Reshaping a minibinder against an IS200/IS605 transposase

The starting design is an 87-residue minibinder that lays one strand alongside a strand of its target, an IS200/IS605 family transposase from Chloroflexota. Every structure and outcome here comes from computer prediction and assessment of the interface, not from measurement.

Target: MRRNCMTFWRCYYHLVWATKNRAPLISPQIETVVIHAIKEKSVKLESPIIAINTVSDHIHVAVSIPPKLAVSEWARNVKGYSTHEVNAMFPDLPSPFYWQNGFAVLSFGLKTLGYVSDYVNRQKEHHANQTTEDYLEIIDEPR

Starting design: MTRRELAEELLKNAEVIEEYGDYTGYMAVRGGFVFMFLVNENGRLVLIWMVEVEDEEEDPEEIYEENRDEFLSIVEDYLEDEAAEAR

The predicted pose of the binder on its target:
């Protein structure tokens, strides 16, 4: 049985995933479509988005996912839908928009929610100031 | 510390959970977190699951045991998606 979303269980998730090959694909215009698409799909998955932000080559999402929905199923749905919406809106991109398969996830509880939400909302500032949390940023690092 | 250096540091103290052909699943305890991660044949971390150890009385091994099945389910999904892309 999946964990209950009450005070004593970790039902909040901070997910990070990258564009295919960490290509710097996320312009402000693409960001708008990505964020809208992920929020839209997440509502249908009964998964409230707490915070969401992008930089040019990856995305951070803080989200509450109900115990009945696997984290990977949530991720597959929002990654798939956002890819579809970006390519539909921007059919003339030099290369189609894709996400890299895989992700980093931190499961956390209510005590940490404010910290994670603030961290996600300030991603562009963190990357500009090099104050990012390294563990969540190592997914798909080129060698 | 670079992201590559951090990944290398995690691997130094990691224990193998399971092998999946060319991929290896690991667990490690470091810096107040339990890590579970999948590494491909090129040494790249392609999945990472982190669980915060919220107080000193929490046993990292119990946290790992409580979360292991969900991590392995995510690994199975990842590998299925990789196989589908290869077809």
């Amino acid at each position: 049985m999946r964990r209950n979303c009450m005070t004593f269980w970790r039902c909040y998730y901070h997910l990070v995933w990258a564009t295919k090959n960490r290509a710097p694909l996320i312009s402000p215009q693409i960001e708008t479509v990505v964020i809208h698409a992920i929020k839209e799909k997440s509502v249908k998955l009964e998964s409230p988005i707490i915070a969401i932000n992008t930089v040019s080559d990856h995305i951070h999402v803080a989200v509450s996912i109900p115990p009945k929905l696997a984290v990977s199923e949530w991720a597959r749905n929002v990654k798939g839908y956002s890819t579809h919406e970006v390519n539909a809106m921007f059919p003339d991109l030099p290369s189609p928009f894709y996400w890299q398969n895989g992700f980093a996830v931190l499961s956390f509880g209510l005590k940490t929610l404010g910290y994670v939400s603030d961290y996600v909302n300030r991603q562009k500032e963190h990357h500009a100031n090099q104050t990012t949390e390294d563990y969540l940023e190592i997914i798909d690092e080129p060698r | 510390m670079t992201r590559r250096e951090l990944a290398e540091e995690l691997l130094k103290n990691a224990e193998v959970i399971e092998e999946y052909g060319d991929y290896t699943g690991y667990m490690a305890v470091r810096g107040g977190f339990v890590f579970m991660f999948l590494v491909n044949e090129n040494g790249r971390l392609v999945l990472i699951w982190m669980v915060e150890v919220e107080d000193e009385e929490e046993d990292p091994e119990e946290i790992y045991e409580e979360n292991r099945d969900e991590f392995l389910s995510i690994v199975e999904d990842y590998l299925e998606d990789e196989a589908a892309e290869a077809r």

In the binder's fourth strand, I48 and M50 form backbone hydrogen bonds with target F103, V105 and S107. The binder's first helix rests against target Y135 and I138, while its second helix runs past target S72, R76 and N101. Each round makes changes to the running best binder, initially this design.

What happens when round 1 makes the changes A7S, L10I and L47E? The result is a large predicted loss. Binder L10 lay against target Y135, and L47 against target G102 and F103, while A7 only grazed the target. Putting a charge beside the F103 ring is plausibly costly, but the variant has no reliable placement to inspect.

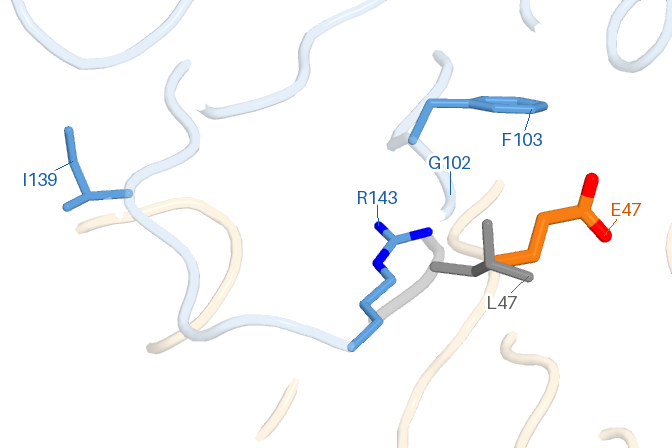
L47E near target G102, F103 and I139, with the old side chain gray, the new one orange and target residues blue. These views use one predicted model apiece and draw its polar contacts as dashes; the description keeps to bonds found in a majority of the models.

How do W49Y, M50I and D81L fare in round 2? They score above the start and become the running best. Binder L81 settles against target N101, which the aspartate hardly reached. I50 preserves the strand pairing and still meets target L106 and L136, though no longer Y135; its β-branched shape may suit a strand. Y49 keeps target V105 but gives up Y13, V71 and S107, so a better design need not touch more at every position.

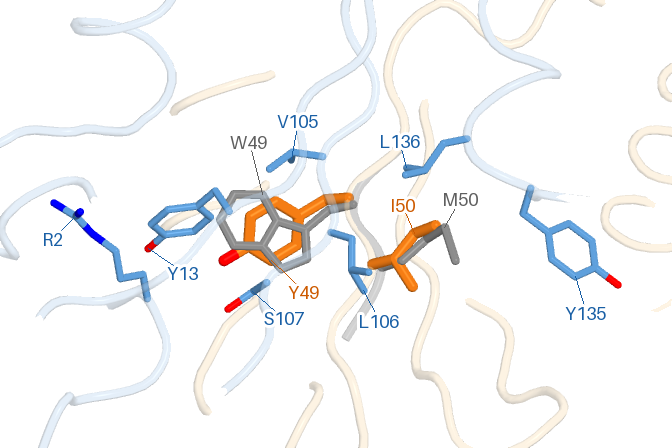
M50I and W49Y, with target Y13, V105, L106, S107, Y135 and L136.

Round 3 brings R3L, L45I and Y49W; what follows? The variant scores far below the running best and cannot be placed with confidence. Binder R3 lay against target E137 and I138, while L45 touched I138 and bonded to the backbone of target D140. Since the starting design docked with W49, suspicion falls more on the other two changes.

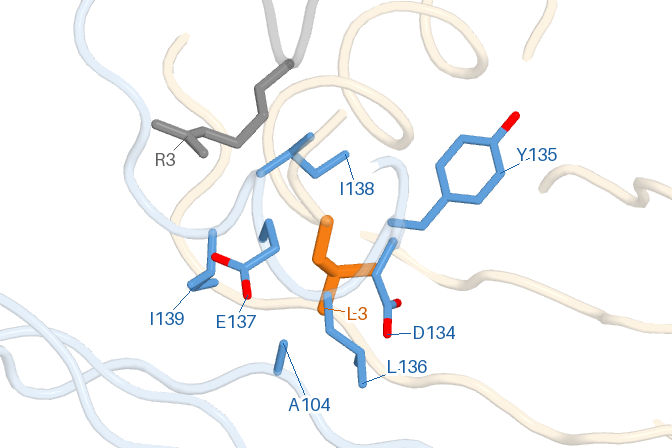
R3L laid onto the earlier pose, near target E137, I138 and I139.

What do G43N and D77E do in round 4? They bring a predicted loss. Binder position 43 makes no lasting contact either way, and E77 retains the salt bridge to target R76 while hydrogen bonding to S72. Elsewhere, binder R30 and F35 lose hold of target Y135. That may be the cost, though the local contacts do not explain it.

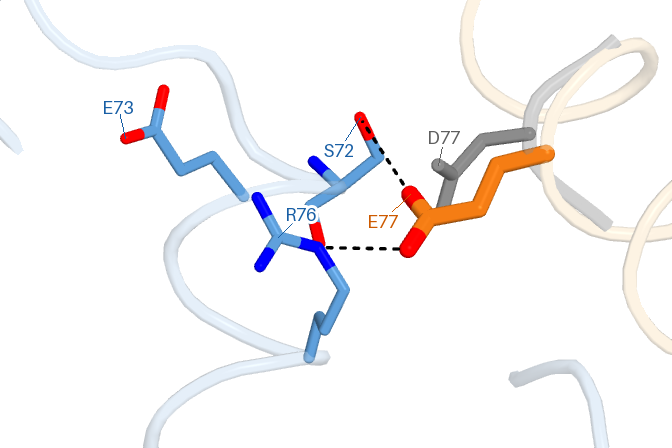
D77E beside target S72, E73 and R76.

Where do L10M and L47Y leave the design in round 5? It lands far below the running best, with no dependable pose. The leucines covered target Y135 and target G102 and F103, respectively. Both replacements are largely nonpolar, which suggests that shape matters at one or both sites.

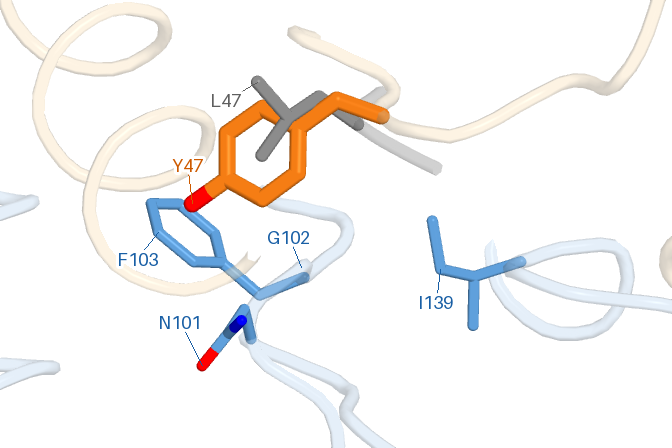
L47Y laid onto the earlier pose, near target N101, G102 and F103.

In round 6, what comes of F33Y and I74V? A predicted gain, and both are carried forward. Binder Y33 keeps the ring contact with target L106 and now also touches and hydrogen bonds to T132, as its added hydroxyl allows. The smaller V74 still meets target S72 and F103, and binder R4 gains a salt bridge to target D140. The T132 bond is an appealing explanation, but neither change is tested alone.

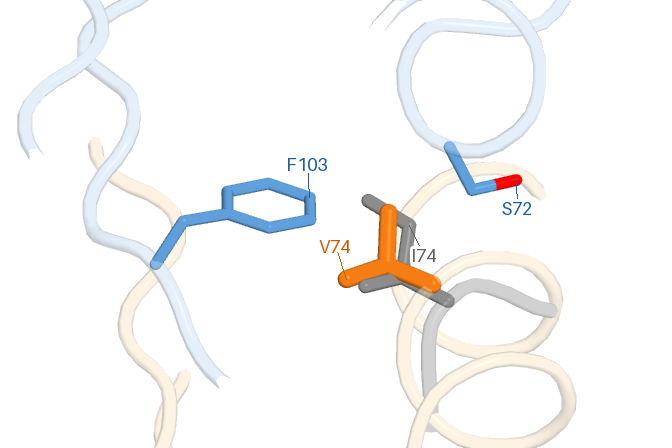
I74V beside target S72 and F103.

How does round 7 go, with R4H, F35M, S73T and E85W? It scores about level with the running best, which stays. Binder H4 loses the salt bridge to target D140, and T73 the hydrogen bond to target S72. W85 trades polar links with target K20 and N101 for contact with Y98, while M35 still covers target Y135. Either those polar links matter little or the effects cancel.

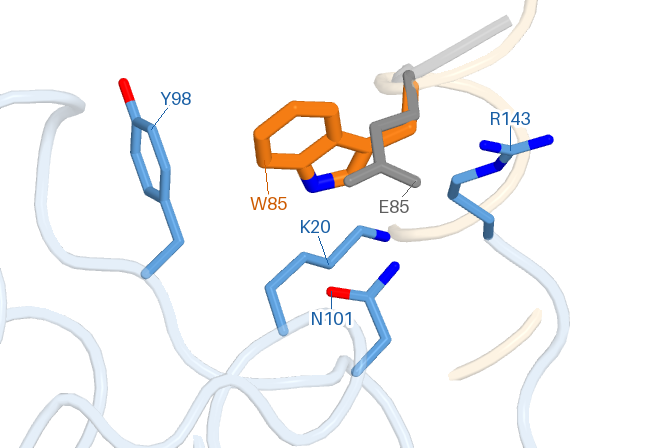
E85W with target K20, Y98 and N101.

What about A7Y, I48R, E82G and E85V in round 8? These give a large predicted loss and no trustworthy pose. Binder I48 sat among target A104, I138 and I139, a nonpolar setting that probably suits arginine badly. The variant also removes the acids that bonded to target N101 and K20 and adds bulk near I138, so blame may be shared.

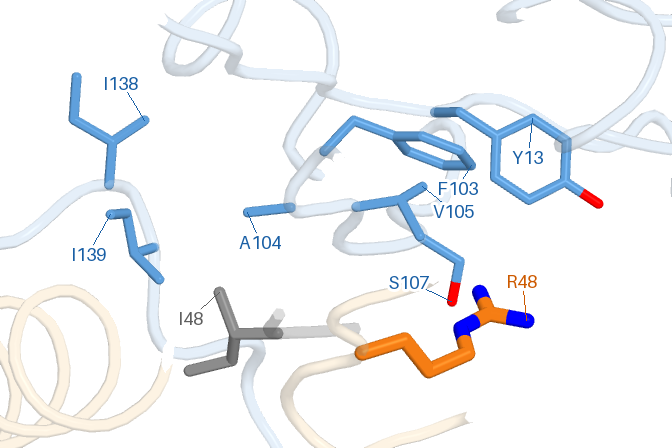
I48R among target F103, A104, V105, I138 and I139.

Round 9 combines F35V, E70L and S73G; how does it score? Far below the running best, and its placement is uncertain. Binder F35 covered target Y135, E70 bonded to the backbone of target V71, and S73 to target S72. Leucine and glycine cannot supply those side-chain bonds, glycine may loosen the helix, and valine may be too short to reach Y135.

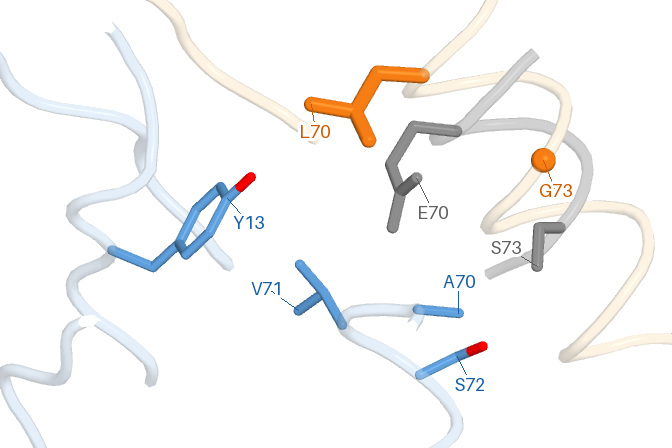
E70L and S73G near target A70, V71 and S72.

What is the effect of F35Q, E54A and Y78F in round 10? The predicted loss is large, and no clear pose emerges. Glutamine puts a polar group where a ring met target Y135. Alanine removes most of a side chain that lay against target W9, and phenylalanine drops the hydroxyl from a ring beside target N101 and G102. Any of these could contribute.

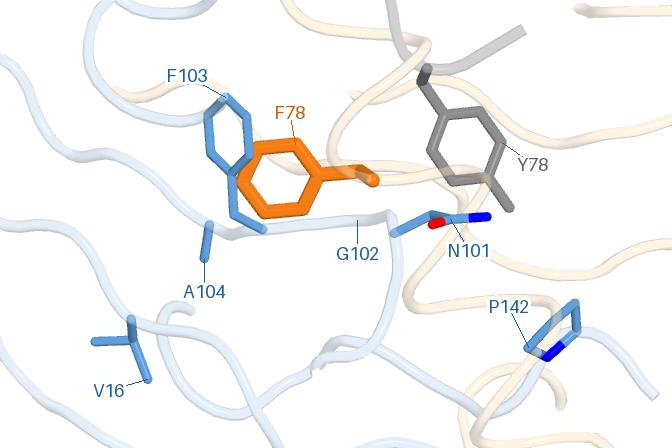
Y78F laid onto the earlier pose, near target N101, G102 and F103.

How does the design take L6I, Y33L and I50P in round 11? It scores far below the running best and lacks a reliable pose. Binder I50 paired with target V105 and S107; proline has no backbone NH to donate, so it probably disrupts that pairing. L33 also lacks the hydroxyl for target T132, and I6 reshapes a side chain that met target D134, Y135 and I138.

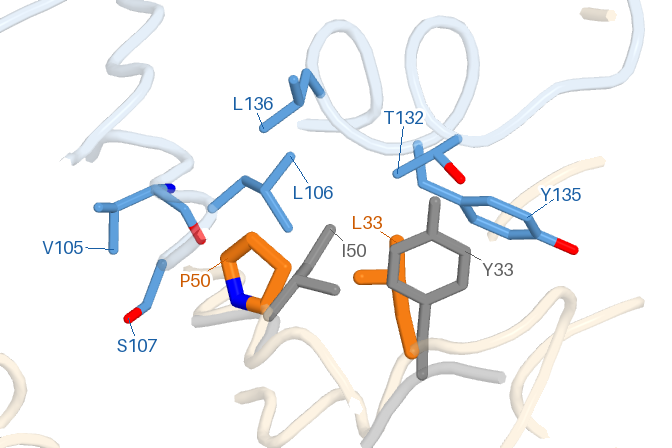
I50P and Y33L laid onto the earlier pose, near target V105, L106, S107 and T132.

Round 12 tries I48D, E54F, I63Y and V74N, with what result? A large predicted loss, with no convincing placement. Binder I48 faced target A104, I138 and I139, and V74 faced target S72 and F103. Shielding aspartate and asparagine from water there is likely unfavorable, though the new rings at binder positions 54 and 63 cannot be cleared.

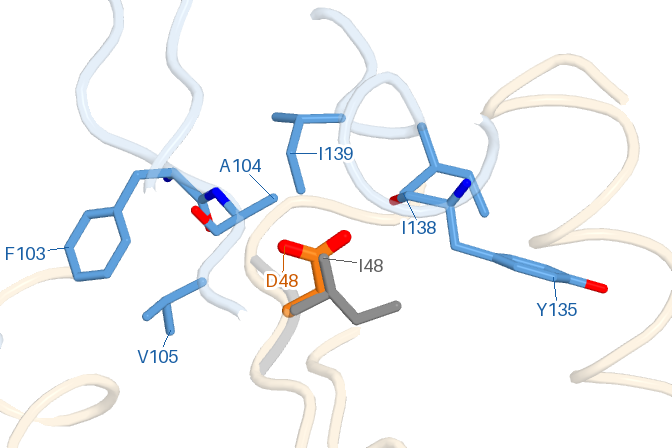
I48D laid onto the earlier pose, among target A104, I138 and I139.

Do E54M, E58Y, E70W and V74M help or hurt in round 13? They score far below the running best, leaving the pose unresolved. The three binder glutamates had bonded to the target's G109 backbone, R10 side chain and V71 backbone, respectively. Losing that polar chemistry, or crowding the second helix against the target with larger side chains, could be responsible.

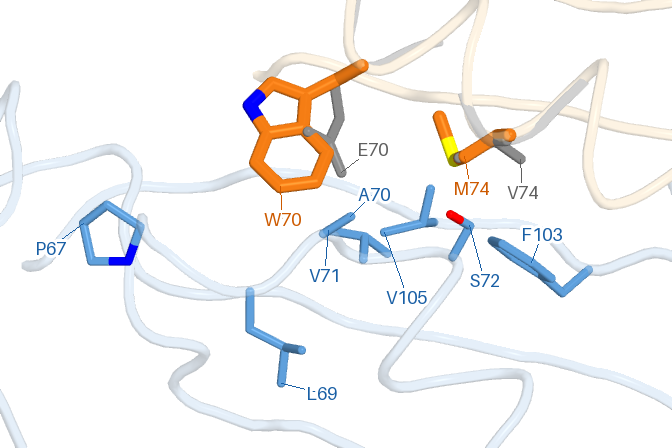
E70W and V74M laid onto the earlier pose, near target A70, V71, S72 and F103.

What does round 14 yield from L47A, Y49V, E66V and L81F? It yields a large predicted loss without a settled pose. Binder L47 and Y49 covered target G102, F103 and V105, and shrinking both plausibly leaves that strand poorly covered. Binder E66 had no lasting contact, and the effect of a ring near target N101 is unknown.

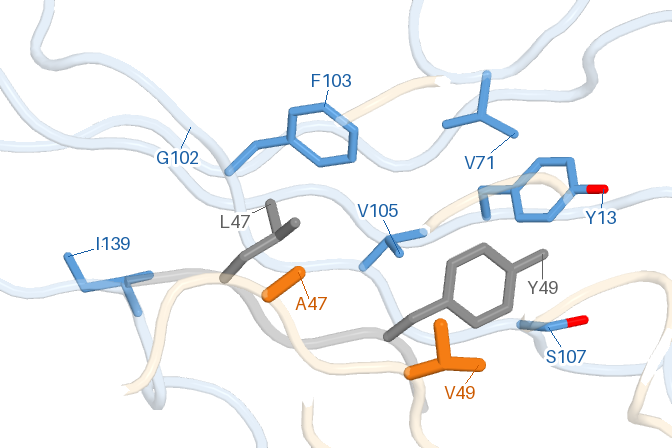
Y49V and L47A with target G102, F103 and V105.

And R3L with L47P, in round 15? The pair scores far below the running best. The binder docks differently: L3 lies against target Y13, V105, L106 and S107, whereas R3 bonded to the backbone of target E137 and I139. Binder position 47 moves from target G102 and F103 to L106. Proline may distort the pairing strand, and the new contacts evidently do not compensate.

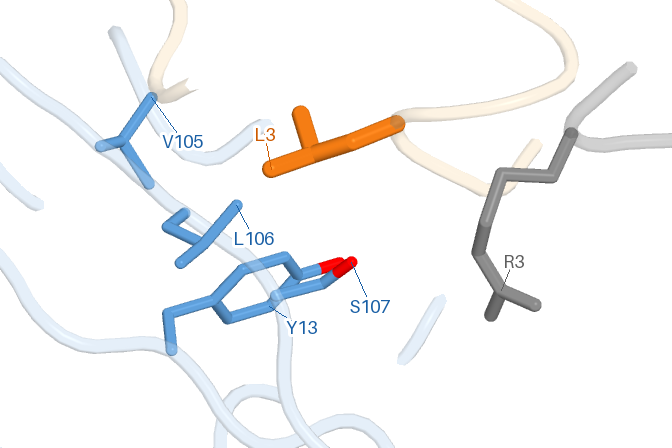
R3L with the old binder laid onto the new pose, near target Y13, V105, L106 and S107.

How do N40D, I48V, V53P and E58D compare in round 16? They bring a predicted gain and join the running best. Binder V48 keeps the isoleucine's backbone bonds and nonpolar partners. P53, in a loop that proline may stiffen, adds a backbone hydrogen bond to target K111, and binder R3 gains a salt bridge to target E141. Meanwhile D40 and D58 give up links to target P142 and R10, which therefore seem dispensable. No single change can claim the credit.

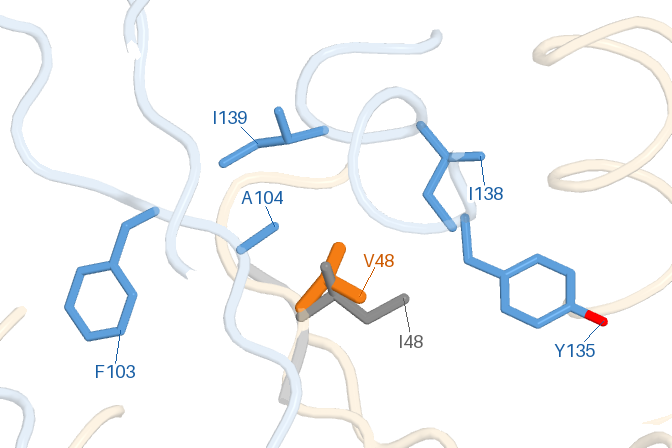
I48V among target F103, A104, I138 and I139.

What happens with R3N, V48F, D77W and L81Q in round 17? The design scores far below the running best. Binder N3 loses the salt bridges to target E137 and E141, and W77 the one to target R76, while Q81 still touches target N101. F48 keeps the strand pairing but meets target Y135 instead of I139, and binder F35 loses Y135, perhaps displaced by the new ring.

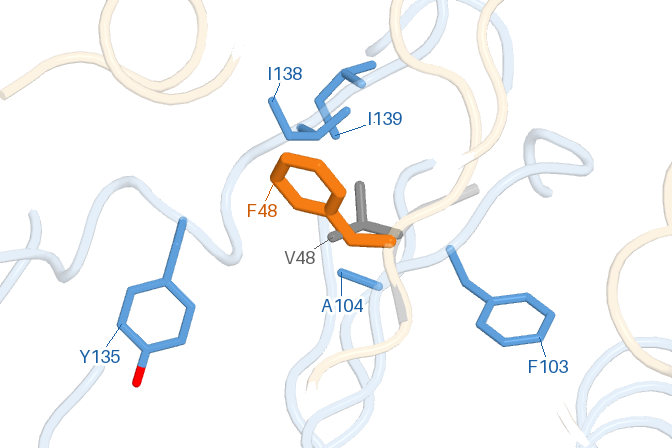
V48F among target A104, Y135, I138 and I139.

Round 18 makes R3L, F35Y, V74I and E82V; where does it land? At a large predicted loss. The pose shifts, none of the four new residues holds the target steadily, and binder L45 loses its backbone bond to target D140. Isoleucine at 74 was tolerated earlier, so likelier causes include losing binder R3's salt bridges or adding a hydroxyl beside target Y135.

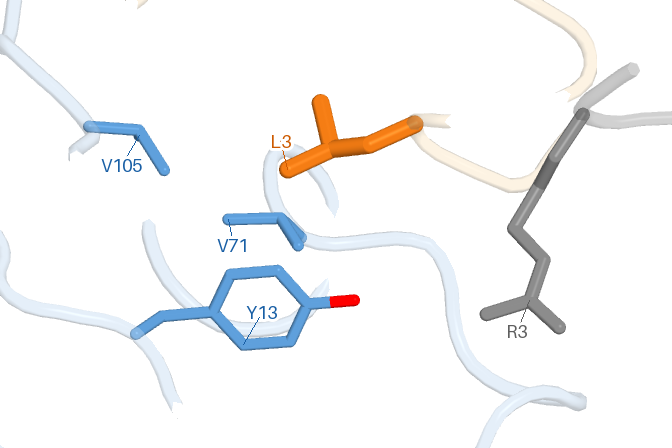
R3L with the old binder laid onto the new pose, near target Y13, V71 and V105.

How do R3K, V48L and L81A perform in round 19? They score far below the running best. Binder K3 keeps its charge but not the salt bridges, and sits near the similarly charged target R22. L48 stays paired yet loses target I139, and A81 no longer reaches target N101. Even mild-looking changes can apparently spoil the fit when combined.

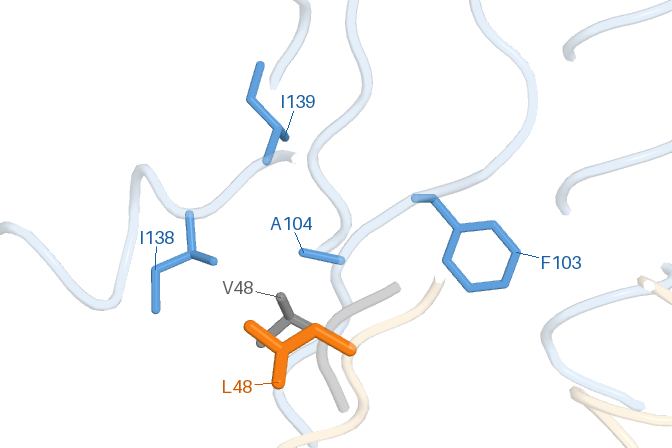
V48L among target F103, A104, I138 and I139.

The best design overall is that of round 16, carrying F33Y, N40D, I48V, W49Y, M50I, V53P, E58D, I74V and D81L. It scores far above the start, and its interface is predicted with confidence.

Final design: MTRRELAEELLKNAEVIEEYGDYTGYMAVRGGYVFMFLVDENGRLVLVYIVEPEDEEDDPEEIYEENRDEFLSVVEDYLELEAAEAR

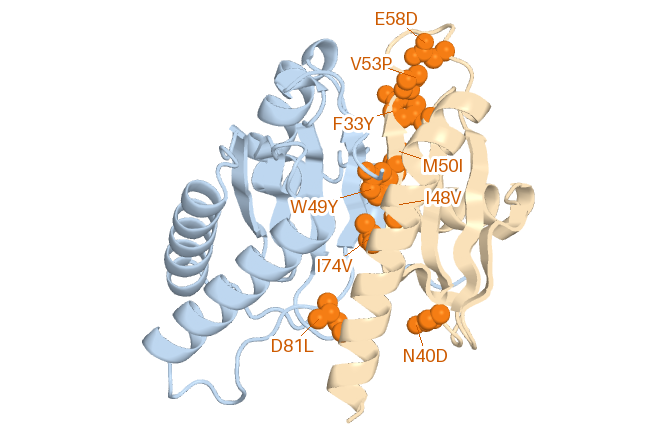
The whole final complex, with the target pale blue, the binder pale orange and side chains that differ from the start as orange spheres.

Because changes always come in groups, the preferences at each position are inferences. The predictions favor an unbroken binder strand paired with target F103 to S107, with leucine at 47, β-branched valine or isoleucine at 48, an aromatic ring at 49 and isoleucine at 50. Around it, they favor binder Y33 against target L106, and nonpolar cover for target Y135 and I138 from binder L6, L45 and phenylalanine or methionine at 35. On the second helix, they favor a compact V74 against target F103 and L81 against target N101. At the edges, the favored design pairs binder R3 with target E137 and E141, and binder D77 with target R76.

The predictions disfavor designs that put proline in the pairing strand, although it is accepted in the following loop. They also disfavor those with a charge, a ring or even leucine at binder position 48, and every tested design that replaces binder R3 or L47.